A proline sits in a loop at this site on the DUF1579 domain-containing protein from Hyphomonas. Around it the surface offers a nanobody several leucines, a phenylalanine and an acidic stretch running into a strand.

The target sequence: MITRLLGTYTGTGTWFEDSGRTCRYVISQTITRTPDGFRFAFHHTFENDDPEVDAVFDMVWSTGPLFLLKAGGTELGRGYVLDGFCHYTVELPGNLVEVSCLKTETGLKVWGSASRNKAGHAIAWTETLTG

The starting nanobody: DVQLVESGGGLVQPGGSLRLSCAASESFSEGELMAWYRQGPGEQRELVAVITDEENAKYADSVKGRFTISRDNAKNMVYLLMSNLRPEDTAVYYCNRLFEPPWGQGTQVTVSS

Here is the predicted structure of the unmutated complex.
């Protein structure tokens, strides 16, 4: 189930803020198998002066295709994997993040949203990764 | 670049309390997520608590009900109030923006009888 998504990916994305601001960014990302599930690690570098992002999520299988999402051992969300498609949430204080990821012939297509960014605005994004 | 400096660690008996402080060199934005992490000897760094503003926070299960994260935007400070401390809380504690490098020096907390 997860095997189709495993790999090393690079690419780009664009986020769109409800204020009308946008920003492009560069992505490196890995999806690797772990004993209890899989690990999603990514790094974002933005064209503006925004600080880089480094994140590691450990997804731990719960029931069937369902998983819990953990960062640094702390449960922050949940999701599922079906047939080369992954959807998950990250439940942060005052901020719900939703991400969908689809395996394509050449890599991944990703889209997501967050109810609140650093500036206090809702944001959505799309990403195209090769790998 | 924002500099973040942790302080307030020390040696404390089980059941005791400490307040950790994190001083930032620049003002926090309203939407910034600030976090406390900890790392015990030979262990992976754990996310202990995260806060987006003074009233909204999330905690690791291991510290819920015992630890309180807060922030004071006027003073550029983030705090971690730790109560009912246990030996397993022994670690170096780090303050940072959530998911952003780099890491500071941290502050050592040791809980021992």
């Amino acid at each position: 189930m997860i095997t189709r998504l495993l790999g090393t990916y690079t690419g780009t994305g664009t986020w769109f803020e409800d204020s009308g601001r946008t920003c492009r960014y560069v992505i490196s990302q890995t999806i690797t198998r772990t004993p209890d599930g899989f690990r999603f690690a990514f790094h974002h570098t933005f064209e503006n002066d925004d600080p880089e992002v480094d994140a590691v999520f450990d997804m731990v299988w719960s029931t069937g295709p369902l998983f819990l999402l953990k960062a640094g051992g702390t449960e922050l969300g949940r999701g599922y994997v079906l047939d080369g498609f992954c959807h998950y949430t990250v439940e942060l204080p005052g901020n719900l993040v939703e991400v969908s990821c689809l395996k394509t012939e050449t890599g991944l297509k990703v889209w997501g949203s967050a109810s609140r960014n650093k500036a206090g605005h809702a944001i959505a994004w799309t990403e195209t990764l090769t790998g | 670049d924002v500099q973040l400096v942790e302080s307030g660690g020390g040696l404390v008996q089980p059941g005791g309390s400490l307040r950790l402080s994190c001083a930032a060199s620049e003002s926090f934005s309203e939407g910034e997520l600030m976090a406390w992490y900890r790392q015990g000897p030979g262990e992976q760094r754990e996310l202990v608590a995260v806060i987006t503003d003074e009233e909204n926070a999330k905690y690791a299960d291991s510290v819920k009900g015992r630890f309180t994260i807060s922030r004071d935007n006027a003073k550029n400070m983030v705090y971690l109030l730790m109560s009912n401390l246990r030996p397993e809380d022994t670690a170096v504690y780090y303050c940072n923006r959530l998911f952003e490098p780099p890491w500071g020096q941290g502050t050592q907390v040791t809980v021992s009888s």

Every structure and binding outcome here was predicted, and none was measured. Numbering is sequential along each chain, not by an antibody scheme.

In the starting model, the binder's CDR2 gathered around that proline, target P93. CDR1 reached target R116 and K118, CDR3 ran alongside target D54, and framework residue L47 hydrogen-bonded to target G72 and T74. Each trial mutated the parent sequence, meaning the best design so far.

Trial 1, P101→I in CDR3, was predicted to be advantageous. Proline had rested against target D54; isoleucine kept that contact, packed against target E52 and formed a backbone hydrogen bond with it. Proline lacks a backbone NH, so replacing it plausibly let the chains pair further. This became the parent sequence.

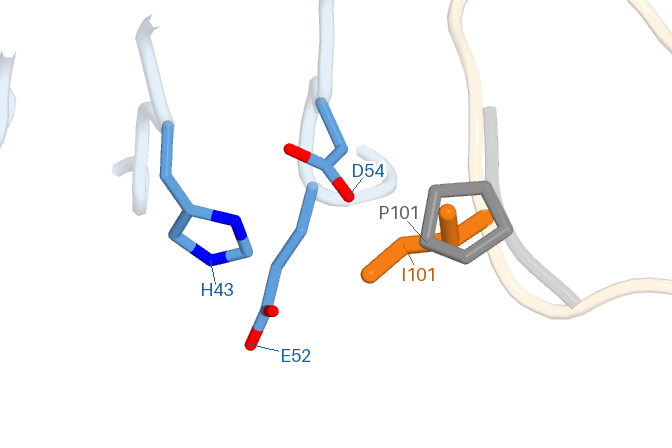
P101→I beside target H43, E52 and D54, with the old side chain gray, the new one orange and the target blue. The close-ups each come from a single predicted structure, whose polar contacts are dashed; the text counts only contacts that most of the models share.

Trial 2, L98→T in CDR3, was strongly disfavored by the calculation. Leucine had packed against target L92, which the shorter, polar threonine hardly reached, suggesting a need for hydrophobic bulk. Binder L47 also lost its backbone bond to target G72.

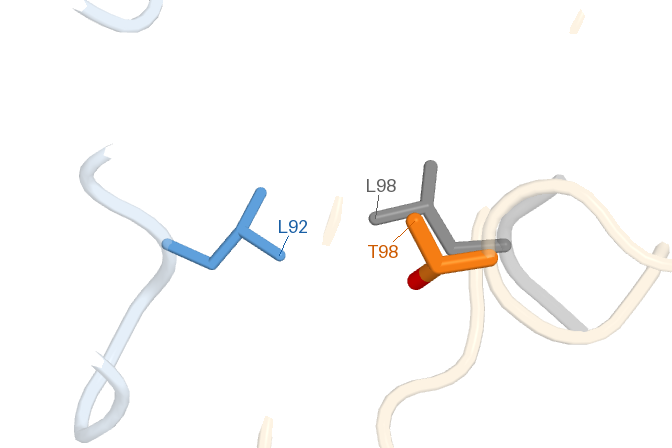
L98→T beside target L92.

Trial 3 paired S29→I in CDR1 with F99→L in CDR3 and was predicted to be very damaging. S29 had only grazed target K118, whereas F99 had bonded to the backbone of target D54 and nestled against target A55, F57 and A71. The mutant could not be placed reliably. Losing the ring is a plausible cause, though the mutations were not separated.

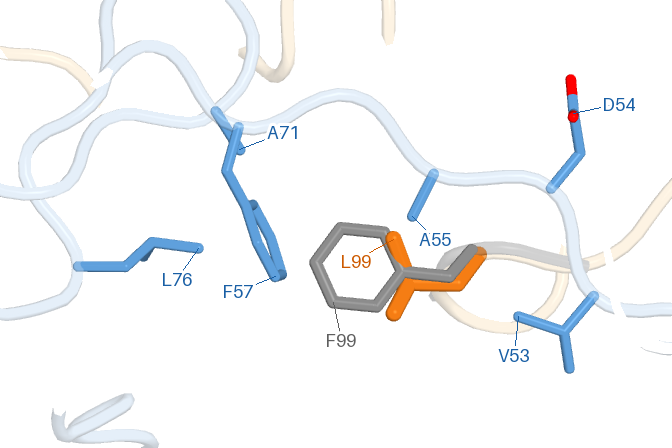
F99→L among target A55, F57 and A71.

Trial 4 combined Y59→F in CDR2 with I101→P and was predicted to diminish binding. Either ring at 59 merely brushed target T74. Restoring proline removed the backbone bond to target E52, consistent with the first trial.

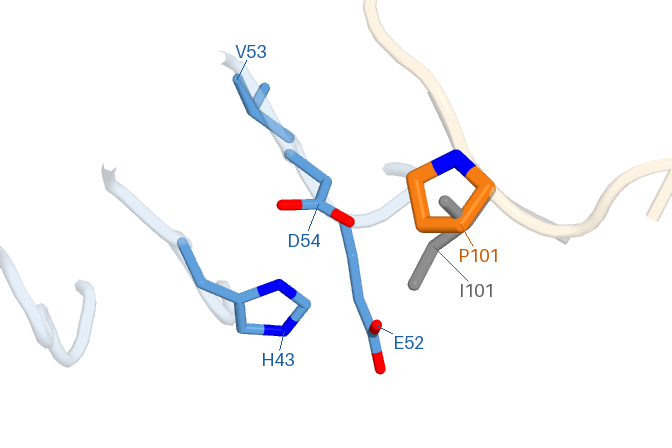
I101→P near target E52, V53 and D54.

The calculation disfavored trial 5, I101→L. Leucine kept the backbone bond to target E52 and the packing against E52 and D54, so local contacts do not explain the result. Farther off, binder L47 exchanged its bond to target G72 for contact with target A71.

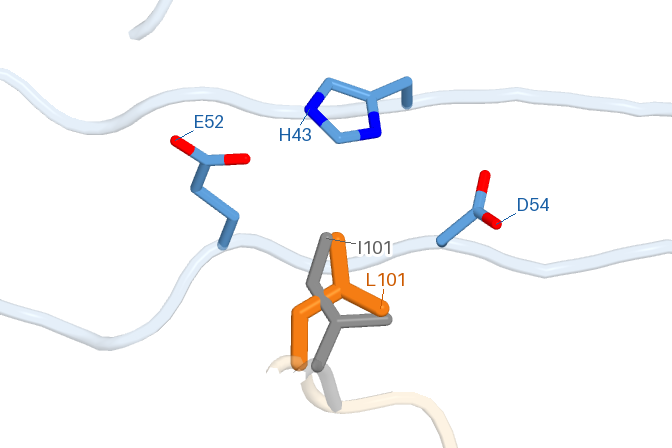
I101→L beside target H43, E52 and D54.

In trial 6, G31→L in CDR1 and K58→M in CDR2 were predicted to diminish binding sharply. Leucine pressed against target K118, which glycine had only skimmed. Methionine added contacts with target L76 and L92 but lost lysine's hydrogen bond to the backbone of target E91, and binder V50 left target P93. The added packing apparently could not compensate, though neither mutation can be blamed alone.

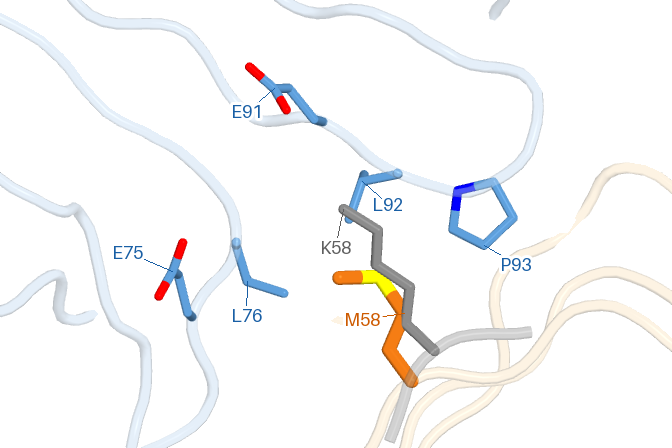
K58→M among target L76, E91, L92 and P93.

Trial 7, I101→F, was predicted to be highly damaging. Phenylalanine lost the backbone bond and scarcely met target E52 or D54, while binder V50 and K58 came away from target P93. The ring may be too bulky to let CDR3 lie close.

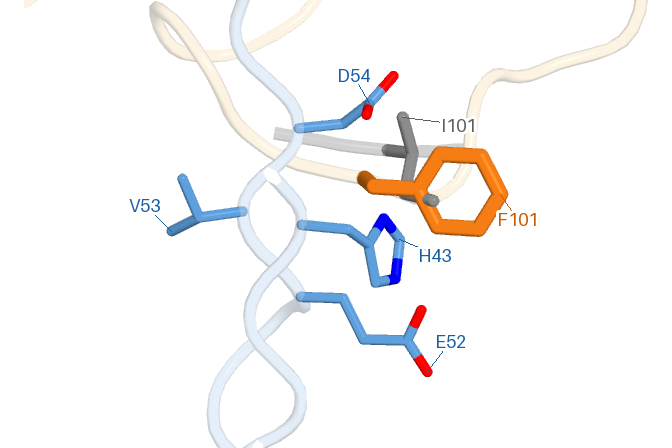
I101→F near target H43, E52 and D54.

Trial 8, S29→T with I101→V, was heavily disfavored. Position 29 stayed at the fringe of target K118. Valine retained the bond to target E52 but no longer packed against D54, and binder L47 lost its bond to target G72. Valine's shorter reach may have mattered, but it was not tested alone.

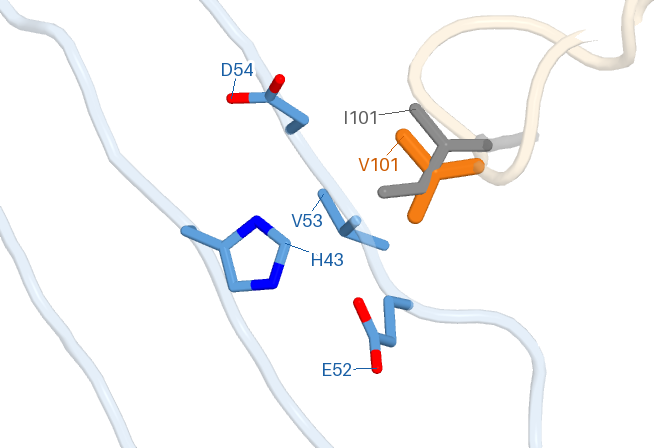
I101→V beside target E52, V53 and D54.

Trial 9 introduced E30→P in CDR1, which was predicted to diminish binding. A salt bridge to target R116 gave way to a hydrogen bond from the binder's backbone, probably a poor exchange. Proline may also have constrained the loop.

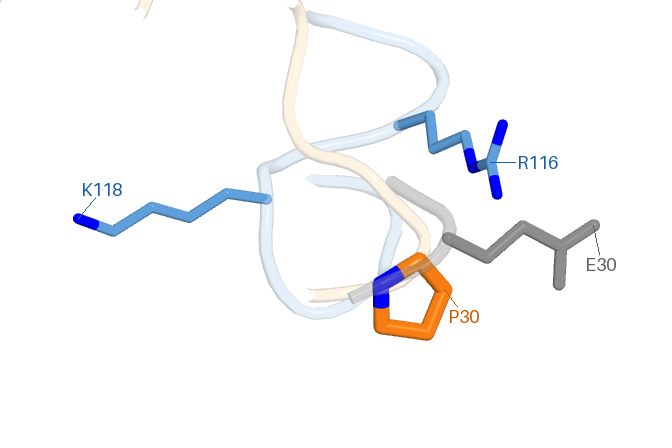
E30→P near target R116 and K118.

I101→T, in trial 10, was disfavored by the calculation. Threonine kept the backbone bond to target E52 and added a second hydrogen bond, but gave up packing against that residue. Nonpolar contact seems to have been worth more than the extra bond.

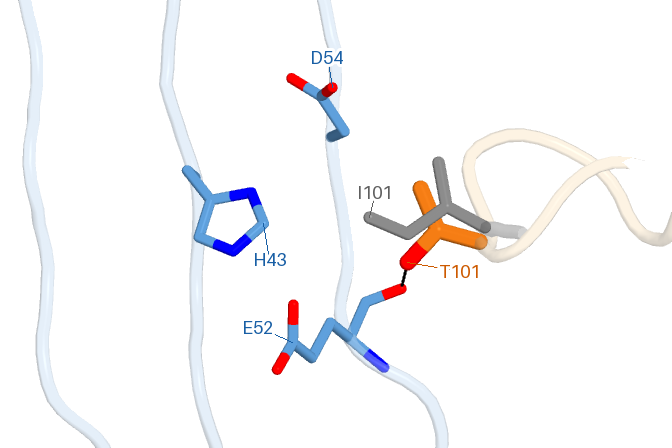
I101→T with target H43, E52 and D54.

Trial 11 joined K58→P to I101→M and was predicted to be damaging. Proline touched target L76 and P93 but could not replace lysine's bond to target E91. Methionine held the backbone bond to target E52 while losing the packing there. Either loss could have contributed.

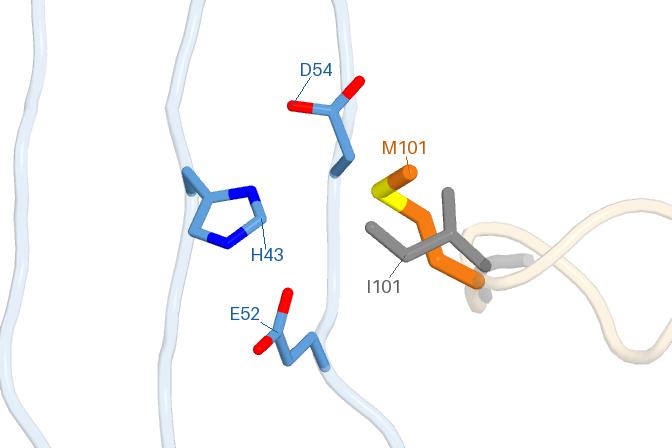
I101→M beside target H43, E52 and D54.

For trial 12, L33→M in CDR1 and N56→I in CDR2, the prediction was diminished binding. Methionine kept leucine's contact with target L92 but not with P93. Isoleucine sat closer to target P93 than asparagine had, yet binder V50 and K58 both lost it, so the proline may have been less well enclosed overall.

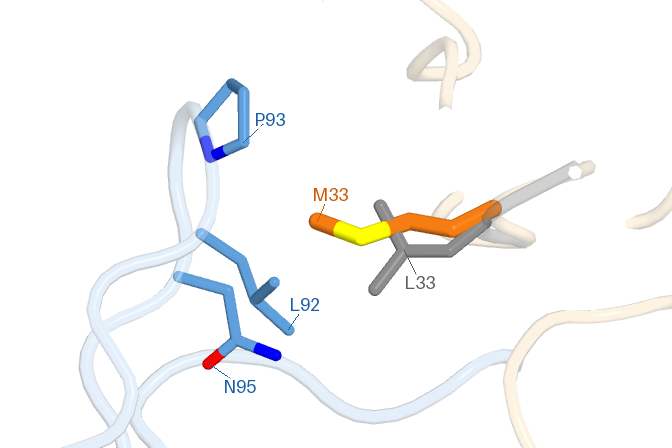
L33→M near target L92, P93 and N95.

Trial 13, F99→I, was predicted to be severely damaging. No dependable bound arrangement emerged, as in the earlier trial containing F99→L. With the mutation now isolated, the likely lesson is that the hydrophobic patch of target A55, F57 and A71 suits a broad aromatic ring better than a branched chain.

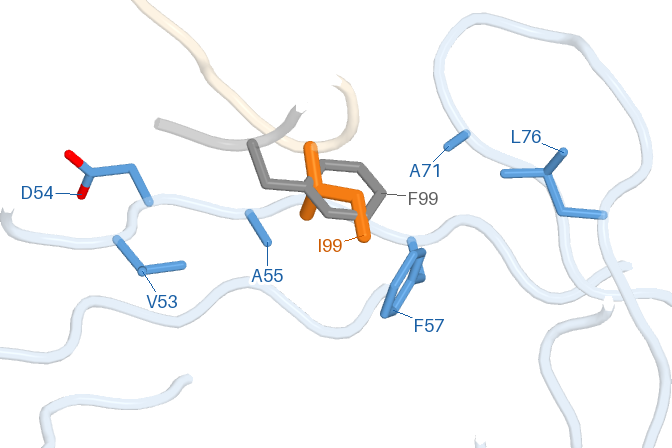
F99→I among target A55, F57 and A71.

Trial 14, E30→D with I101→K, was disfavored. The shorter aspartate lost the salt bridge to target R116. Lysine made a new one with target D54 but forfeited the backbone bond to E52, so matching a charge was apparently not enough to carry the pair.

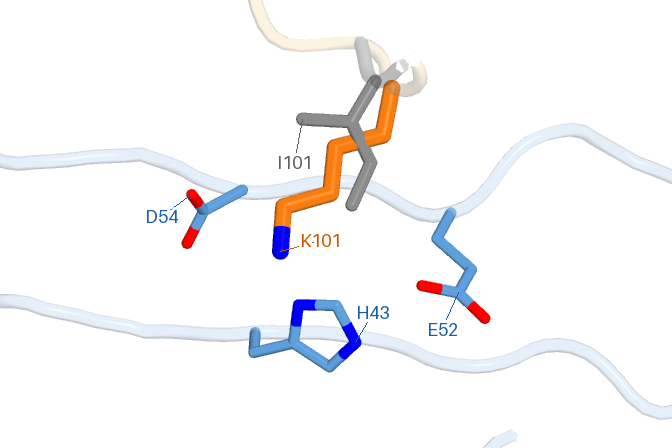
I101→K beside target H43, E52 and D54.

Trial 15 placed T52→I and N56→W in CDR2, and the calculation strongly disfavored it. Isoleucine contacted target P93 as threonine had, and tryptophan expanded a glancing contact to cover target L92 and P93. However, the binder shifted, and its L47 lost hydrogen bonds to target G72 and T74. The combined bulk may have levered the framework away.

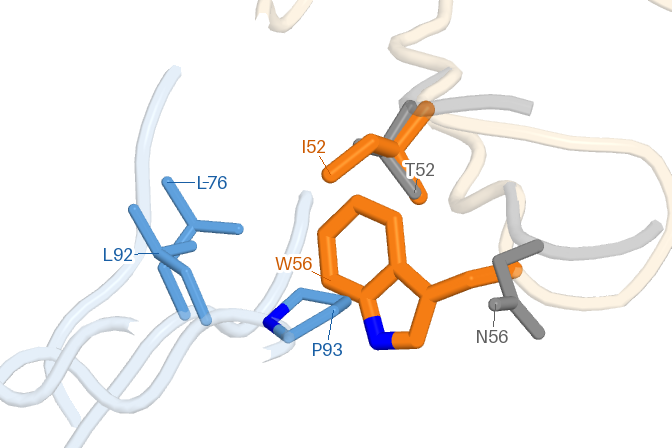
N56→W and T52→I near target L76, L92 and P93, with the old binder laid onto the new pose.

Trial 16, A57→I in CDR2, was predicted to boost binding. Neither residue made much contact with target P93, so the effect was probably indirect. Binder T52 gained a hydrogen bond to the backbone of target P93, while binder K58 traded its bond to target E91 for packing against target L76. The mutation joined the parent sequence.

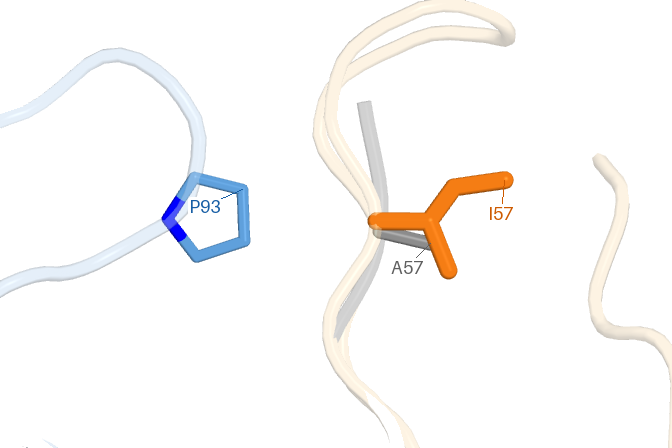
A57→I near target P93.

Trial 17, V50→I in CDR2 with E100→R in CDR3, was favored by the calculation. Isoleucine maintained valine's contact with target P93. Arginine gave up a salt bridge to target K118, but stayed against target P51, bonded to its backbone and reached target V53. Binder R97 also ceased to sit near the like-charged target K118. These changes may explain the gain, though the credit cannot be divided. Both mutations were carried forward.

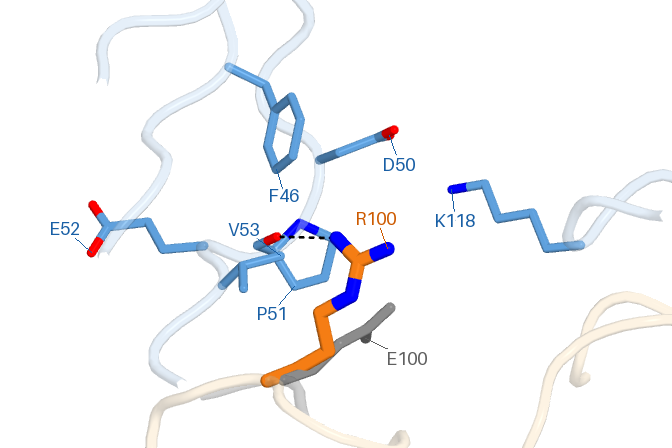
E100→R among target D50, P51, V53 and K118.

Trial 18, E30→D alone, was predicted to be tolerated, with essentially no change. In this parent sequence E30 no longer paired with target R116, and both acids only skirted target K118, so there was probably little to lose. The parent sequence was kept.

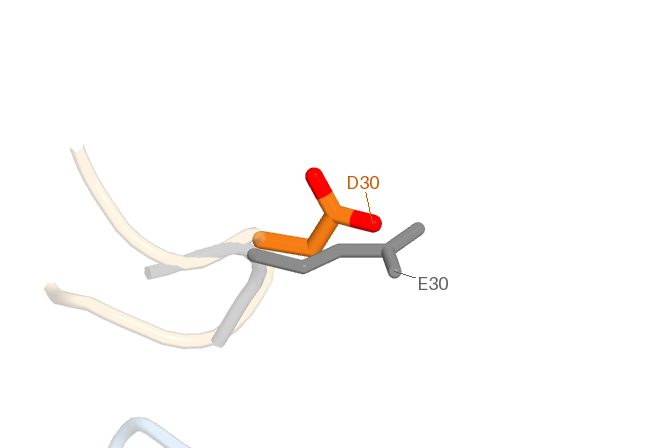
E30→D, with no target residue close enough to draw.

The best design came from trial 17 and carried V50→I, A57→I, E100→R and P101→I. It had a confidently modelled interface and was predicted to bind far better than the start.

Its sequence: DVQLVESGGGLVQPGGSLRLSCAASESFSEGELMAWYRQGPGEQRELVAIITDEENIKYADSVKGRFTISRDNAKNMVYLLMSNLRPEDTAVYYCNRLFRIPWGQGTQVTVSS

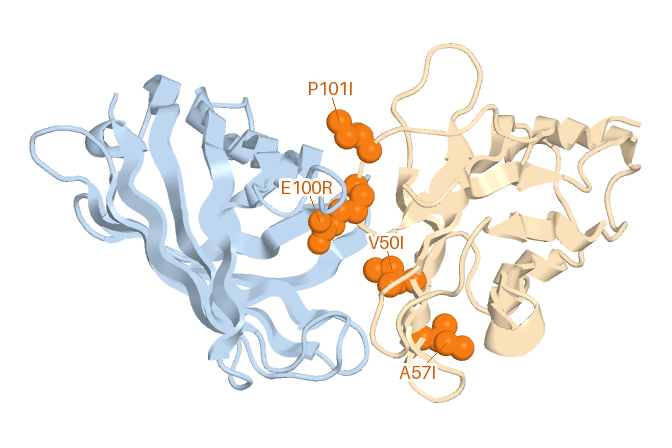
The final complex, with the target pale blue, the binder pale orange and the mutated side chains as orange spheres.

Against this target, the predictions favor a CDR3 that pairs its backbone with target E52 and D54. They prefer phenylalanine at binder position 99 for the hydrophobic patch, leucine at 98 against target L92, and isoleucine at 101, which offers both a backbone NH and well-fitted packing. Arginine at 100 was favored together with isoleucine at 50. Around target P93, the preferred binder has moderate side chains at 50, 52 and 56, backed by isoleucine at 57 and lysine at 58, while its framework L47 stays bonded to target G72 and T74.

The predictions argue against shrinking binder residues 98 or 99, putting proline at 30, or using proline, leucine, threonine or phenylalanine at 101. They also discourage enlarging 52 and 56 together, where new local contacts came at the expense of backbone bonds elsewhere.